# Designing a minibinder against a DNA repair methyltransferase

The target is a methylated-DNA--[protein]-cysteine S-methyltransferase from Betaproteobacteria, a protein that repairs DNA by transferring a stray methyl group to its own cysteine.

Target sequence: MQAFQARLRAPFGMVGIAADEKFVTGIRYLAPDATPLPPPKNTLAYLACVQIQAYLEDGSYVFDLPLKLAGTHHRVQVWQAMQRIPAGSTLTYGELARDIGSSPRAVGGACGANPLPLIVPCHRVVAAGGDIGGFMGRRAEGFERSIKRWLLEHEGAR

The site centres on a helix bearing Tyr46, Leu47, Val50 and Glu57, flanked by loops and a strand. The binder has 63 residues and three helices.

Starting binder: DKEKFRKLIAKFTRRFRKGEKVSTEEEEKELKRLFKAIGKETGKPKRSEETFENLIELLKAGN

The two are predicted to dock like this:
């Protein structure tokens, strides 16, 4: 049971937002039939919803939210490297791994463990040779890969 | 209008960081107006319009 403070509709489904008074603590892609949930007024969840809406309108929008990135040192290192990839650009798993002194497999594991997808742009990390690769721990075509494809197209990266 | 929209969001963000009220009712109205205007200017897909309407509805219901 994840305590979302908001669930916001998006073209690819639904986005659940978890936040406390100080940080956005979780983002989750949800099925399109999930029930929308309004953010409380004057909260970080409300601010996150407004910024997500700005991104949905314009893929070049850059998020400015306080985030809690809780994980191993290596996972945090990978997530921080993702944050440096601008909209419209991608890196391969190998390229990101080289940037931080890791391996492509370890980077892939950290990508799948991202607690704040969308805002921490794991969708911008792709497989070599033009393949978008897996998304959120799934390599098979389906819901998760369709979201990744949508985000990349929205940002002008595909 | 994109510039005005982003300036308003930046204002909300600064207020949040200061522990102030994020937005006023008038500012929420202005946000709605700007978002609609941007959608018309850019010819945004129906998907984006749908997500905007949902956010506006959720904010109204949350009052």
């Amino acid at each position: 049971m994840q305590a979302f403070q908001a669930r916001l509709r998006a073209p690819f489904g639904m986005v659940g937002i978890a936040a406390d008074e100080k940080f956005v603590t979780g983002i989750r892609y949800l099925a399109p039939d999930a029930t929308p949930l309004p953010p409380p007024k004057n909260t970080l969840a409300y601010l996150a919803c407004v910024q997500i809406q700005a991104y949905l309108e314009d893929g070049s929008y850059v998020f400015d939210l306080p985030l809690k990135l809780a994980g191993t040192h290596h996972r945090v290192q990978v997530w921080q490297a993702m944050q440096r990839i601008p909209a419209g650009s991608t890196l391969t798993y190998g390229e990101l791994a080289r940037d931080i002194g890791s391996s492509p497999r370890a980077v892939g594991g950290a990508c799948g463990a991202n607690p704040l997808p969308l805002i921490v742009p794991c969708h911008r990390v792709v497989a070599a040779g033009g393949d978008i690769g897996g998304f959120m721990g799934r390599r098979a075509e389906g819901f998760e890969r369709s979201i990744k494809r949508w985000l990349l197209e929205h940002e002008g990266a595909r | 209008d994109k510039e005005k929209f982003r300036k308003l969001i930046a204002k909300f963000t600064r207020r949040f960081r200061k522990g102030e009220k994020v937005s006023t009712e008038e500012e929420e109205k202005e946000l709605k107006r700007l978002f609609k205007a941007i959608g018309k200017e850019t010819g945004k897909p129906k998907r984006s319009e749908e997500t905007f309407e949902n956010l506006i509805e959720l904010l109204k219901a949350g009052n």

All structures and binding effects here are computed predictions, not experimental results. Substitutions are always made in the binder's running best, and three-letter names denote target residues unless marked as the binder's.

## Helices 1 and 3 along the target helix

Round 1. What follows from changing threonine 51 to tryptophan and leucine 55 to arginine? In helix 3, the threonine rests on Arg9 and the leucine on Leu8 and Cys49.

Prediction: The design scores level with the running best, which stays. Tryptophan hydrogen-bonds to the Arg9 backbone and meets Ala10, Pro11 and Leu56, while arginine pairs with Glu57. Lost contacts, including the binder's Ser23 hydrogen bond to Tyr46, may offset these gains.

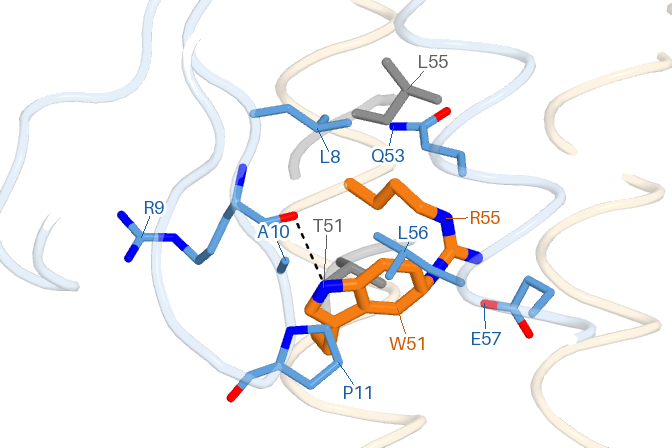
Threonine 51 to tryptophan and leucine 55 to arginine near Arg9 and Glu57, with old side chains gray, new ones orange and target residues blue. These views use one predicted model apiece and draw its polar contacts as dashes; the text follows the consensus of the predictions, so the two can differ.

Round 2. How does changing phenylalanine 12 to isoleucine fare? This helix 1 ring only grazes Tyr46 and Leu47.

Prediction: The modelled interface deteriorates, and phenylalanine stays. Isoleucine brushes Leu47 alone. Such light contacts explain little, though the ring may support the binder's fold.

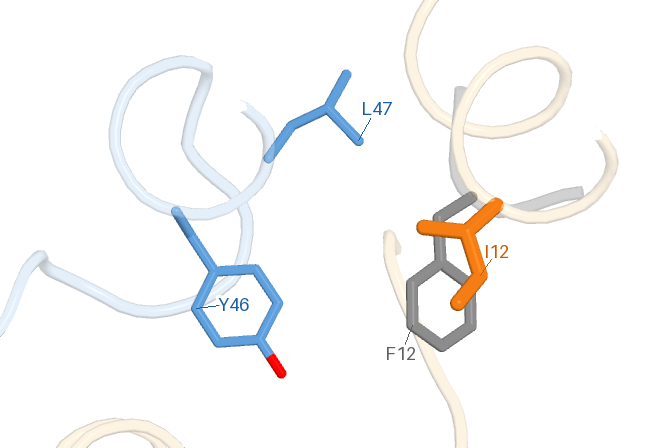
Phenylalanine 12 to isoleucine beside Tyr46 and Leu47.

Round 3. What about leucine 58 to isoleucine with leucine 59 to phenylalanine? These helix 3 residues lie against Pro38 and Tyr46, respectively.

Prediction: The modelled interface improves, and both are kept. Isoleucine nestles among Leu8, Pro39, Tyr46 and Cys49, while residue 59 retains Tyr46 and adds a backbone hydrogen bond to Lys41. Fuller hydrophobic packing is a plausible cause, though neither substitution is tested alone.

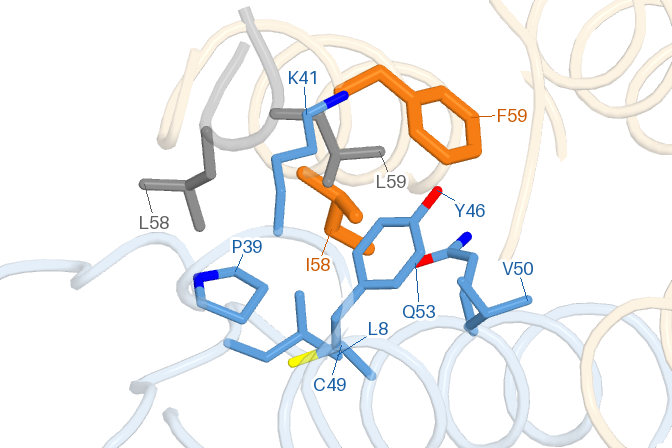
Leucine 58 to isoleucine and leucine 59 to phenylalanine among Leu8, Pro39, Tyr46 and Cys49.

Round 4. What does changing threonine 51 to isoleucine do? Threonine now hydrogen-bonds to Glu57 and, through its backbone, to Gln53.

Prediction: The effect is neutral, so threonine remains. Isoleucine leans on Glu57, apparently an even trade of hydrogen bonding for packing.

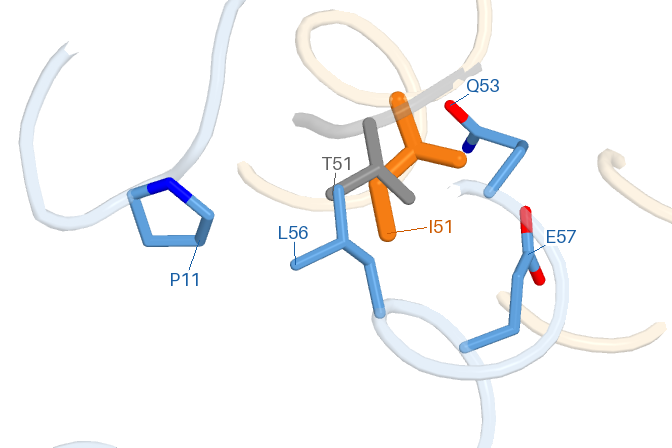
Threonine 51 to isoleucine near Gln53 and Glu57.

## The loops and helix 3

Round 5. What comes of changing glycine 62 to proline? This tail residue skims Pro39 and Lys41.

Prediction: The modelled interface holds steady, and glycine stays. Proline restricts the backbone but only brushes Pro40 and Lys41, seemingly adding little.

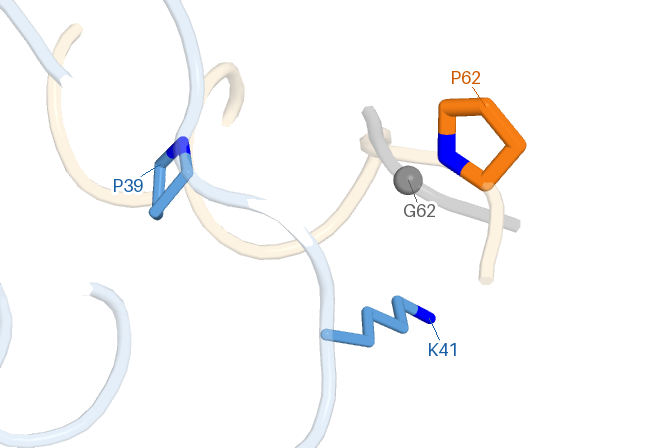
Glycine 62 to proline near Pro39 and Lys41.

Round 6. How does changing arginine 47 to tyrosine compare? In helix 3, arginine makes faint contact with Leu56, Trp150 and His154.

Prediction: The two score about equally, and arginine is retained. The ring settles against Pro11, Leu56 and Glu57, so closer packing here need not bring a gain.

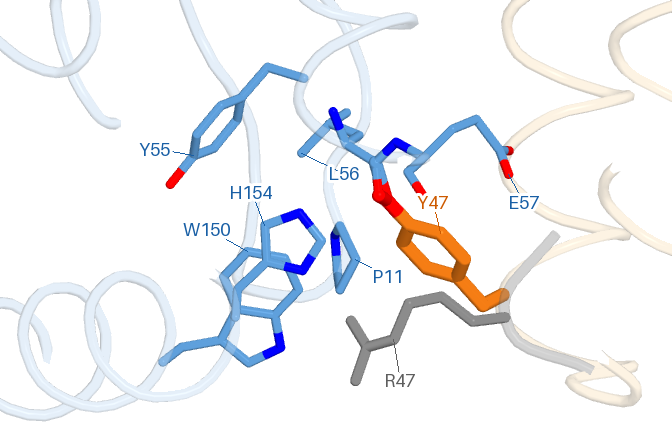
Arginine 47 to tyrosine near Pro11, Leu56, Glu57 and Trp150.

Round 7. What happens on changing valine 22 to isoleucine? In the loop after helix 1, valine touches Asn42 and Tyr46, and its backbone hydrogen-bonds to Asn42.

Prediction: The predicted effect is positive, and isoleucine is carried forward. It preserves those contacts and reaches Thr43, which the binder's Phe16 leaves. The extra carbon probably fills this corner more snugly.

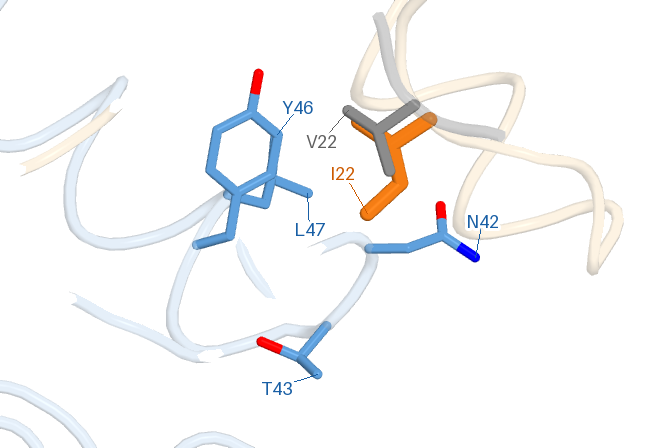
Valine 22 to isoleucine against Asn42, Thr43 and Tyr46.

Round 8. What results from phenylalanine 12 to valine, serine 23 to alanine and glutamate 28 to tyrosine? Loop serine 23 hydrogen-bonds to and rests on Tyr46. The other two graze it, and phenylalanine also brushes Leu47.

Prediction: The design scores far below the running best and is dropped. No reliable bound arrangement emerges, so new contacts cannot be read. Disturbing several neighbours of Tyr46 at once may be responsible.

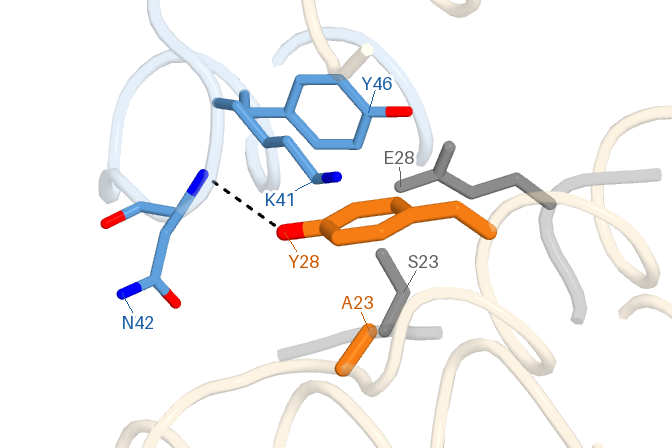
Glutamate 28 to tyrosine and serine 23 to alanine near Lys41, Asn42 and Tyr46.

Round 9. What about threonine 42 to serine, threonine 51 to isoleucine and phenylalanine 59 to leucine? Loop residue 42 has no lasting target contact, residue 51 packs against and hydrogen-bonds to Glu57, and residue 59 lies on Tyr46.

Prediction: The modelled interface improves, and all three are adopted. Serine grazes Glu57, isoleucine meets Leu56, and leucine keeps Tyr46. The backbones at 51 and 59 hydrogen-bond to Gln53 and Lys41, respectively, and the binder's Ser48 now bonds to Glu57. Isoleucine 51 alone is neutral in round 4, so the gain may depend on its companions or context.

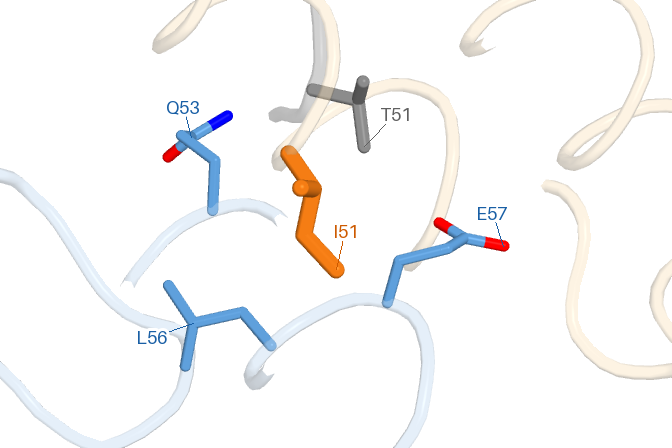
Threonine 51 to isoleucine beside Gln53, Leu56 and Glu57.

Round 10. Where does changing isoleucine 51 to tyrosine lead? Isoleucine contacts Leu56 and makes the backbone bond to Gln53.

Prediction: The predicted effect is negative, so isoleucine stays. Tyrosine adds Pro11, Glu57 and a hydrogen bond to the Leu56 backbone, but the binder loses hydrogen bonds from its Glu28 to Tyr46 and its Ser48 to Glu57. Those losses may matter more than bulk, since tryptophan is tolerated in round 1.

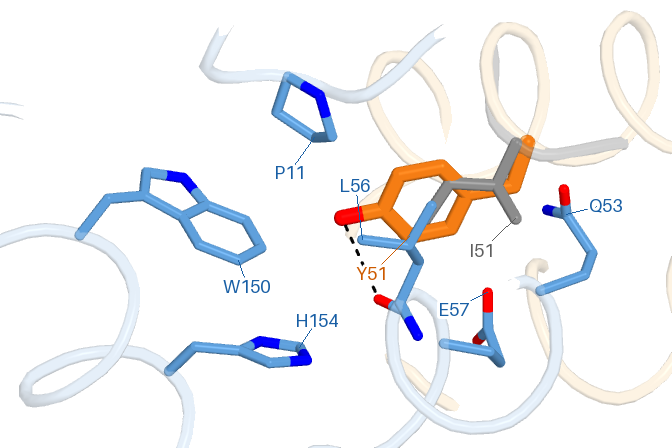
Isoleucine 51 to tyrosine near Pro11, Leu56 and Glu57.

Round 11. What is the effect of changing alanine 61 to threonine? This tail residue sits against Pro38.

Prediction: The design scores on a par with the running best and is set aside. Threonine merely skims Pro39 and Lys41, suggesting that the Pro38 contact contributes little.

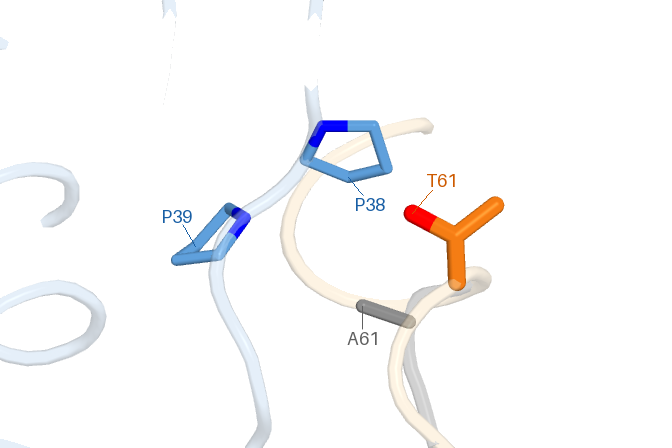
Alanine 61 to threonine near Pro38 and Pro39.

## Helix 1 and the Tyr46 region

Round 12. What does changing phenylalanine 5 to leucine bring? The helix 1 ring presses on Ala54.

Prediction: Leucine scores above phenylalanine and joins the running best. It hardly reaches Ala54, but the binder's Phe35 now packs there, its Leu31 on Val50 and its Lys2 on Asp58. The smaller side chain may let these neighbours settle closer.

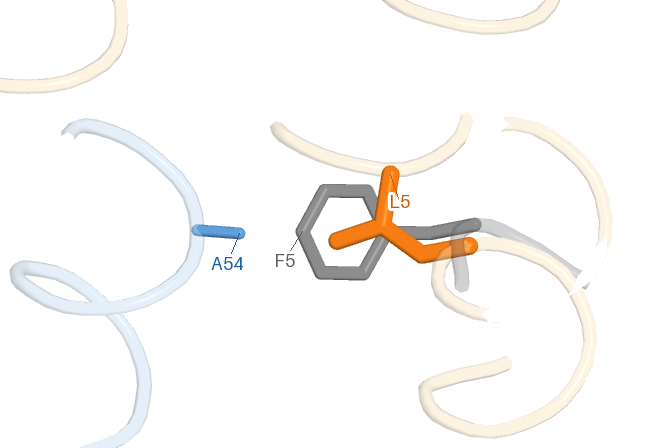
Phenylalanine 5 to leucine beside Ala54.

Round 13. How do isoleucine 9 to valine and serine 23 to aspartate fare together? The helix 1 isoleucine spans Val50, Gln51 and Tyr61, while serine hydrogen-bonds to Tyr46.

Prediction: The modelled interface deteriorates sharply, and neither is kept. Aspartate preserves the Tyr46 bond, but valine falls short of Tyr61, and the salt bridge from the binder's Lys2 to Asp58 disappears. Either looser packing or the added charge could be responsible.

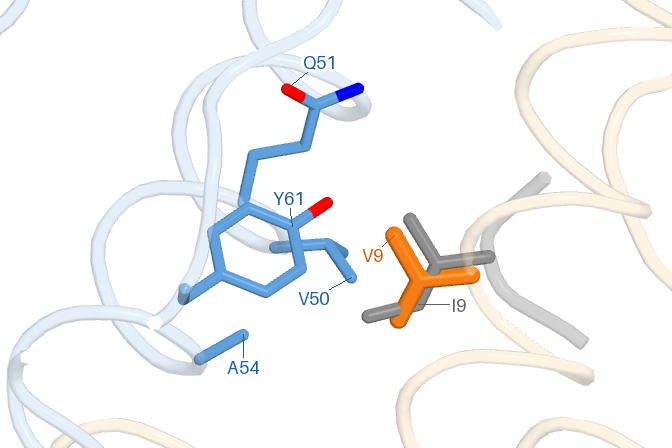
Isoleucine 9 to valine near Val50, Gln51 and Tyr61.

Round 14. What follows from isoleucine 22 to glycine with asparagine 63 to tryptophan? Isoleucine covers Asn42, Thr43 and Tyr46, and the terminal asparagine touches Lys41.

Prediction: The predicted effect is strongly negative, and the pair is discarded. Tryptophan reaches Tyr46, but glycine scarcely meets Asn42 and loses its backbone bond there. The binder's Ser23 bond to Tyr46 and Glu28 salt bridge to Lys41 also go. A loosened loop would fit round 7, although tryptophan may contribute.

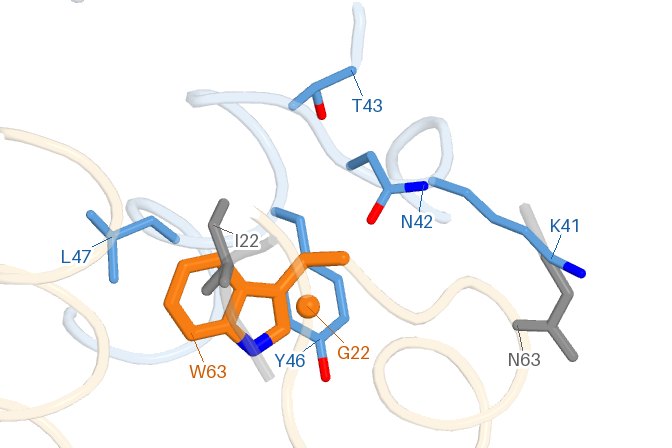
Isoleucine 22 to glycine and asparagine 63 to tryptophan around Lys41, Asn42 and Tyr46.

## Helix 2 and the edges of the site

Round 15. What happens on changing lysine 40 to glutamate? This helix 2 residue makes no consistent target contact.

Prediction: The modelled interface is essentially unchanged, and lysine stays. Glutamate also stays clear of the target, which probably explains why reversing the charge matters so little.

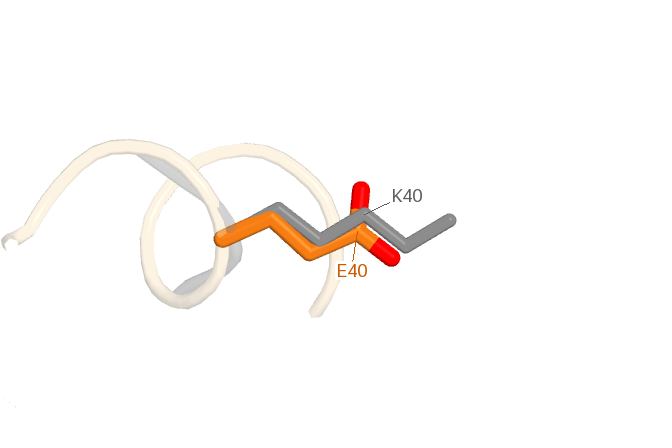
Lysine 40 to glutamate, with no target residue near enough to draw.

Round 16. What about phenylalanine 16 to tyrosine with serine 48 to asparagine? The helix 1 ring lies among Leu44, Leu47 and Pro66, and the helix 3 serine hydrogen-bonds to Glu57.

Prediction: The pair scores below the running best and is not retained. Tyrosine bonds to the Glu21 backbone but leaves Pro66, asparagine finds no stable partner, and the binder's Arg47 leaves Pro11 and Trp150. These losses seem to outweigh the new hydrogen bonds.

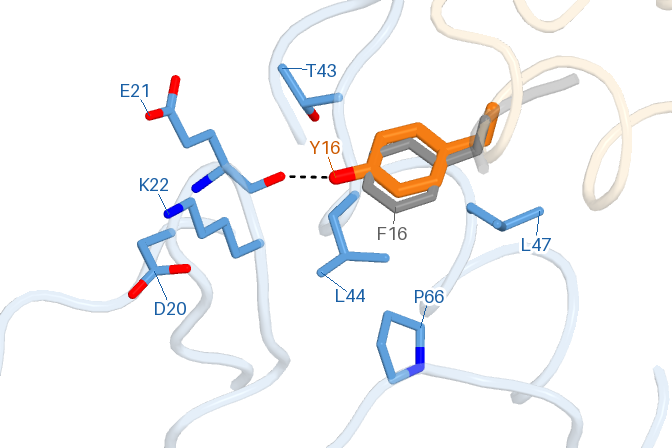
Phenylalanine 16 to tyrosine near Glu21, Leu44, Leu47 and Pro66.

Round 17. What results from phenylalanine 12 to valine, leucine 59 to aspartate and glycine 62 to tyrosine? Phenylalanine grazes Tyr46 and Leu47, leucine rests on Tyr46, and the backbones at 59 and 62 hydrogen-bond to Lys41.

Prediction: The modelled interface deteriorates greatly, so the running best stands. Aspartate forms a salt bridge with Lys41, tyrosine meets Pro38 and Pro40, and valine brushes Leu47. Both backbone bonds vanish, and binder residues 22, 23 and 59 all lose Tyr46, which may be the main cost.

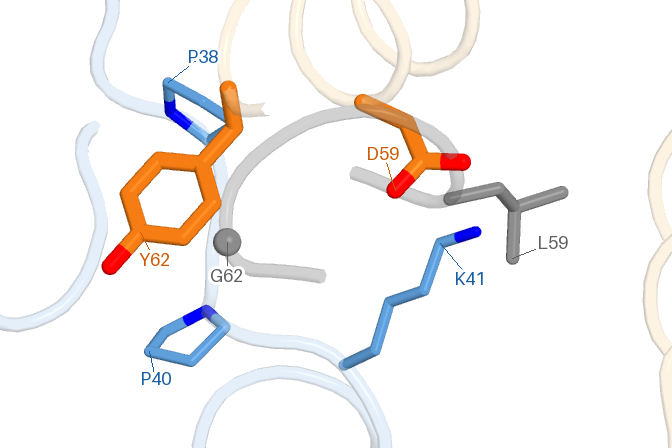
Glycine 62 to tyrosine and leucine 59 to aspartate near Pro38, Pro40 and Lys41, with the old binder laid onto the new pose.

Round 18. How do phenylalanine 12 to leucine and isoleucine 38 to leucine compare? Phenylalanine lightly touches Tyr46 and Leu47, while the helix 2 isoleucine leans on Glu57.

Prediction: The predicted effect is negative, and both are rejected. Leucine 38 keeps Glu57 and leucine 12 skims Leu47, but the binder's Arg47 loses Trp150 and His154, and its Ser48 loses Glu57. Round 2 makes the missing ring a suspect, though this pair cannot settle that.

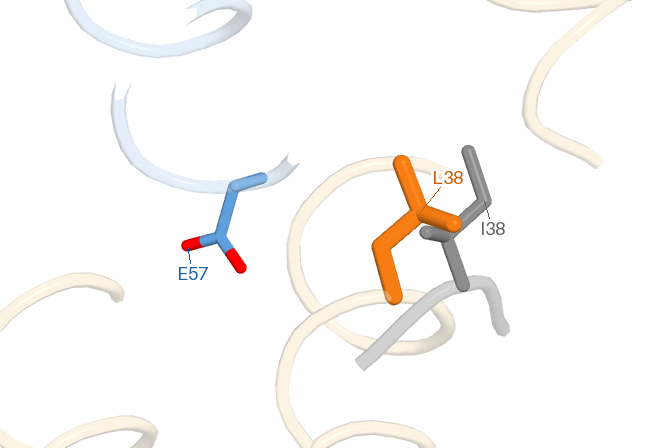
Isoleucine 38 to leucine beside Glu57.

## What the target wants from a binder

The best design comes from round 12 and scores far above the start, with a confidently modelled interface. It carries phenylalanine 5 to leucine, valine 22 to isoleucine, threonine 42 to serine, threonine 51 to isoleucine and leucine 58 to isoleucine.

Final binder: DKEKLRKLIAKFTRRFRKGEKISTEEEEKELKRLFKAIGKESGKPKRSEEIFENLIEILKAGN

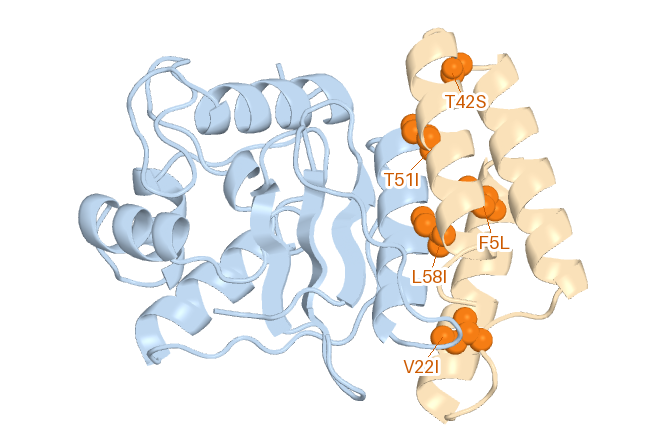
The final complex, with the target pale blue, the binder pale orange and side chains that differ from the start as orange spheres.

The predictions favor hydrophobic cover around Tyr46, supplied by isoleucines at binder positions 22 and 58 and leucine at 59. Along helix 1, they favor leucine at 5, isoleucine at 9 reaching Tyr61, and phenylalanines at 12 and at 16, the latter against Leu44 and Leu47. Isoleucine at 51 suits Leu56. The best model also has serines at 23 and 48 bonding to Tyr46 and Glu57, backbone bonds to Lys41 and Asn42, and salt bridges to Lys41, Asp58 and Asp64.

The predictions disfavor replacing the ring at 12 with an aliphatic side chain, and placing tyrosine at 51. On the evidence of combined substitutions only, they also discourage shrinking 9 or 22, putting aspartate at 23 or 59, and giving up the serine hydrogen bonds. Positions 40, 47, 61 and 62 tolerate the single substitutions tried, without predicted gain.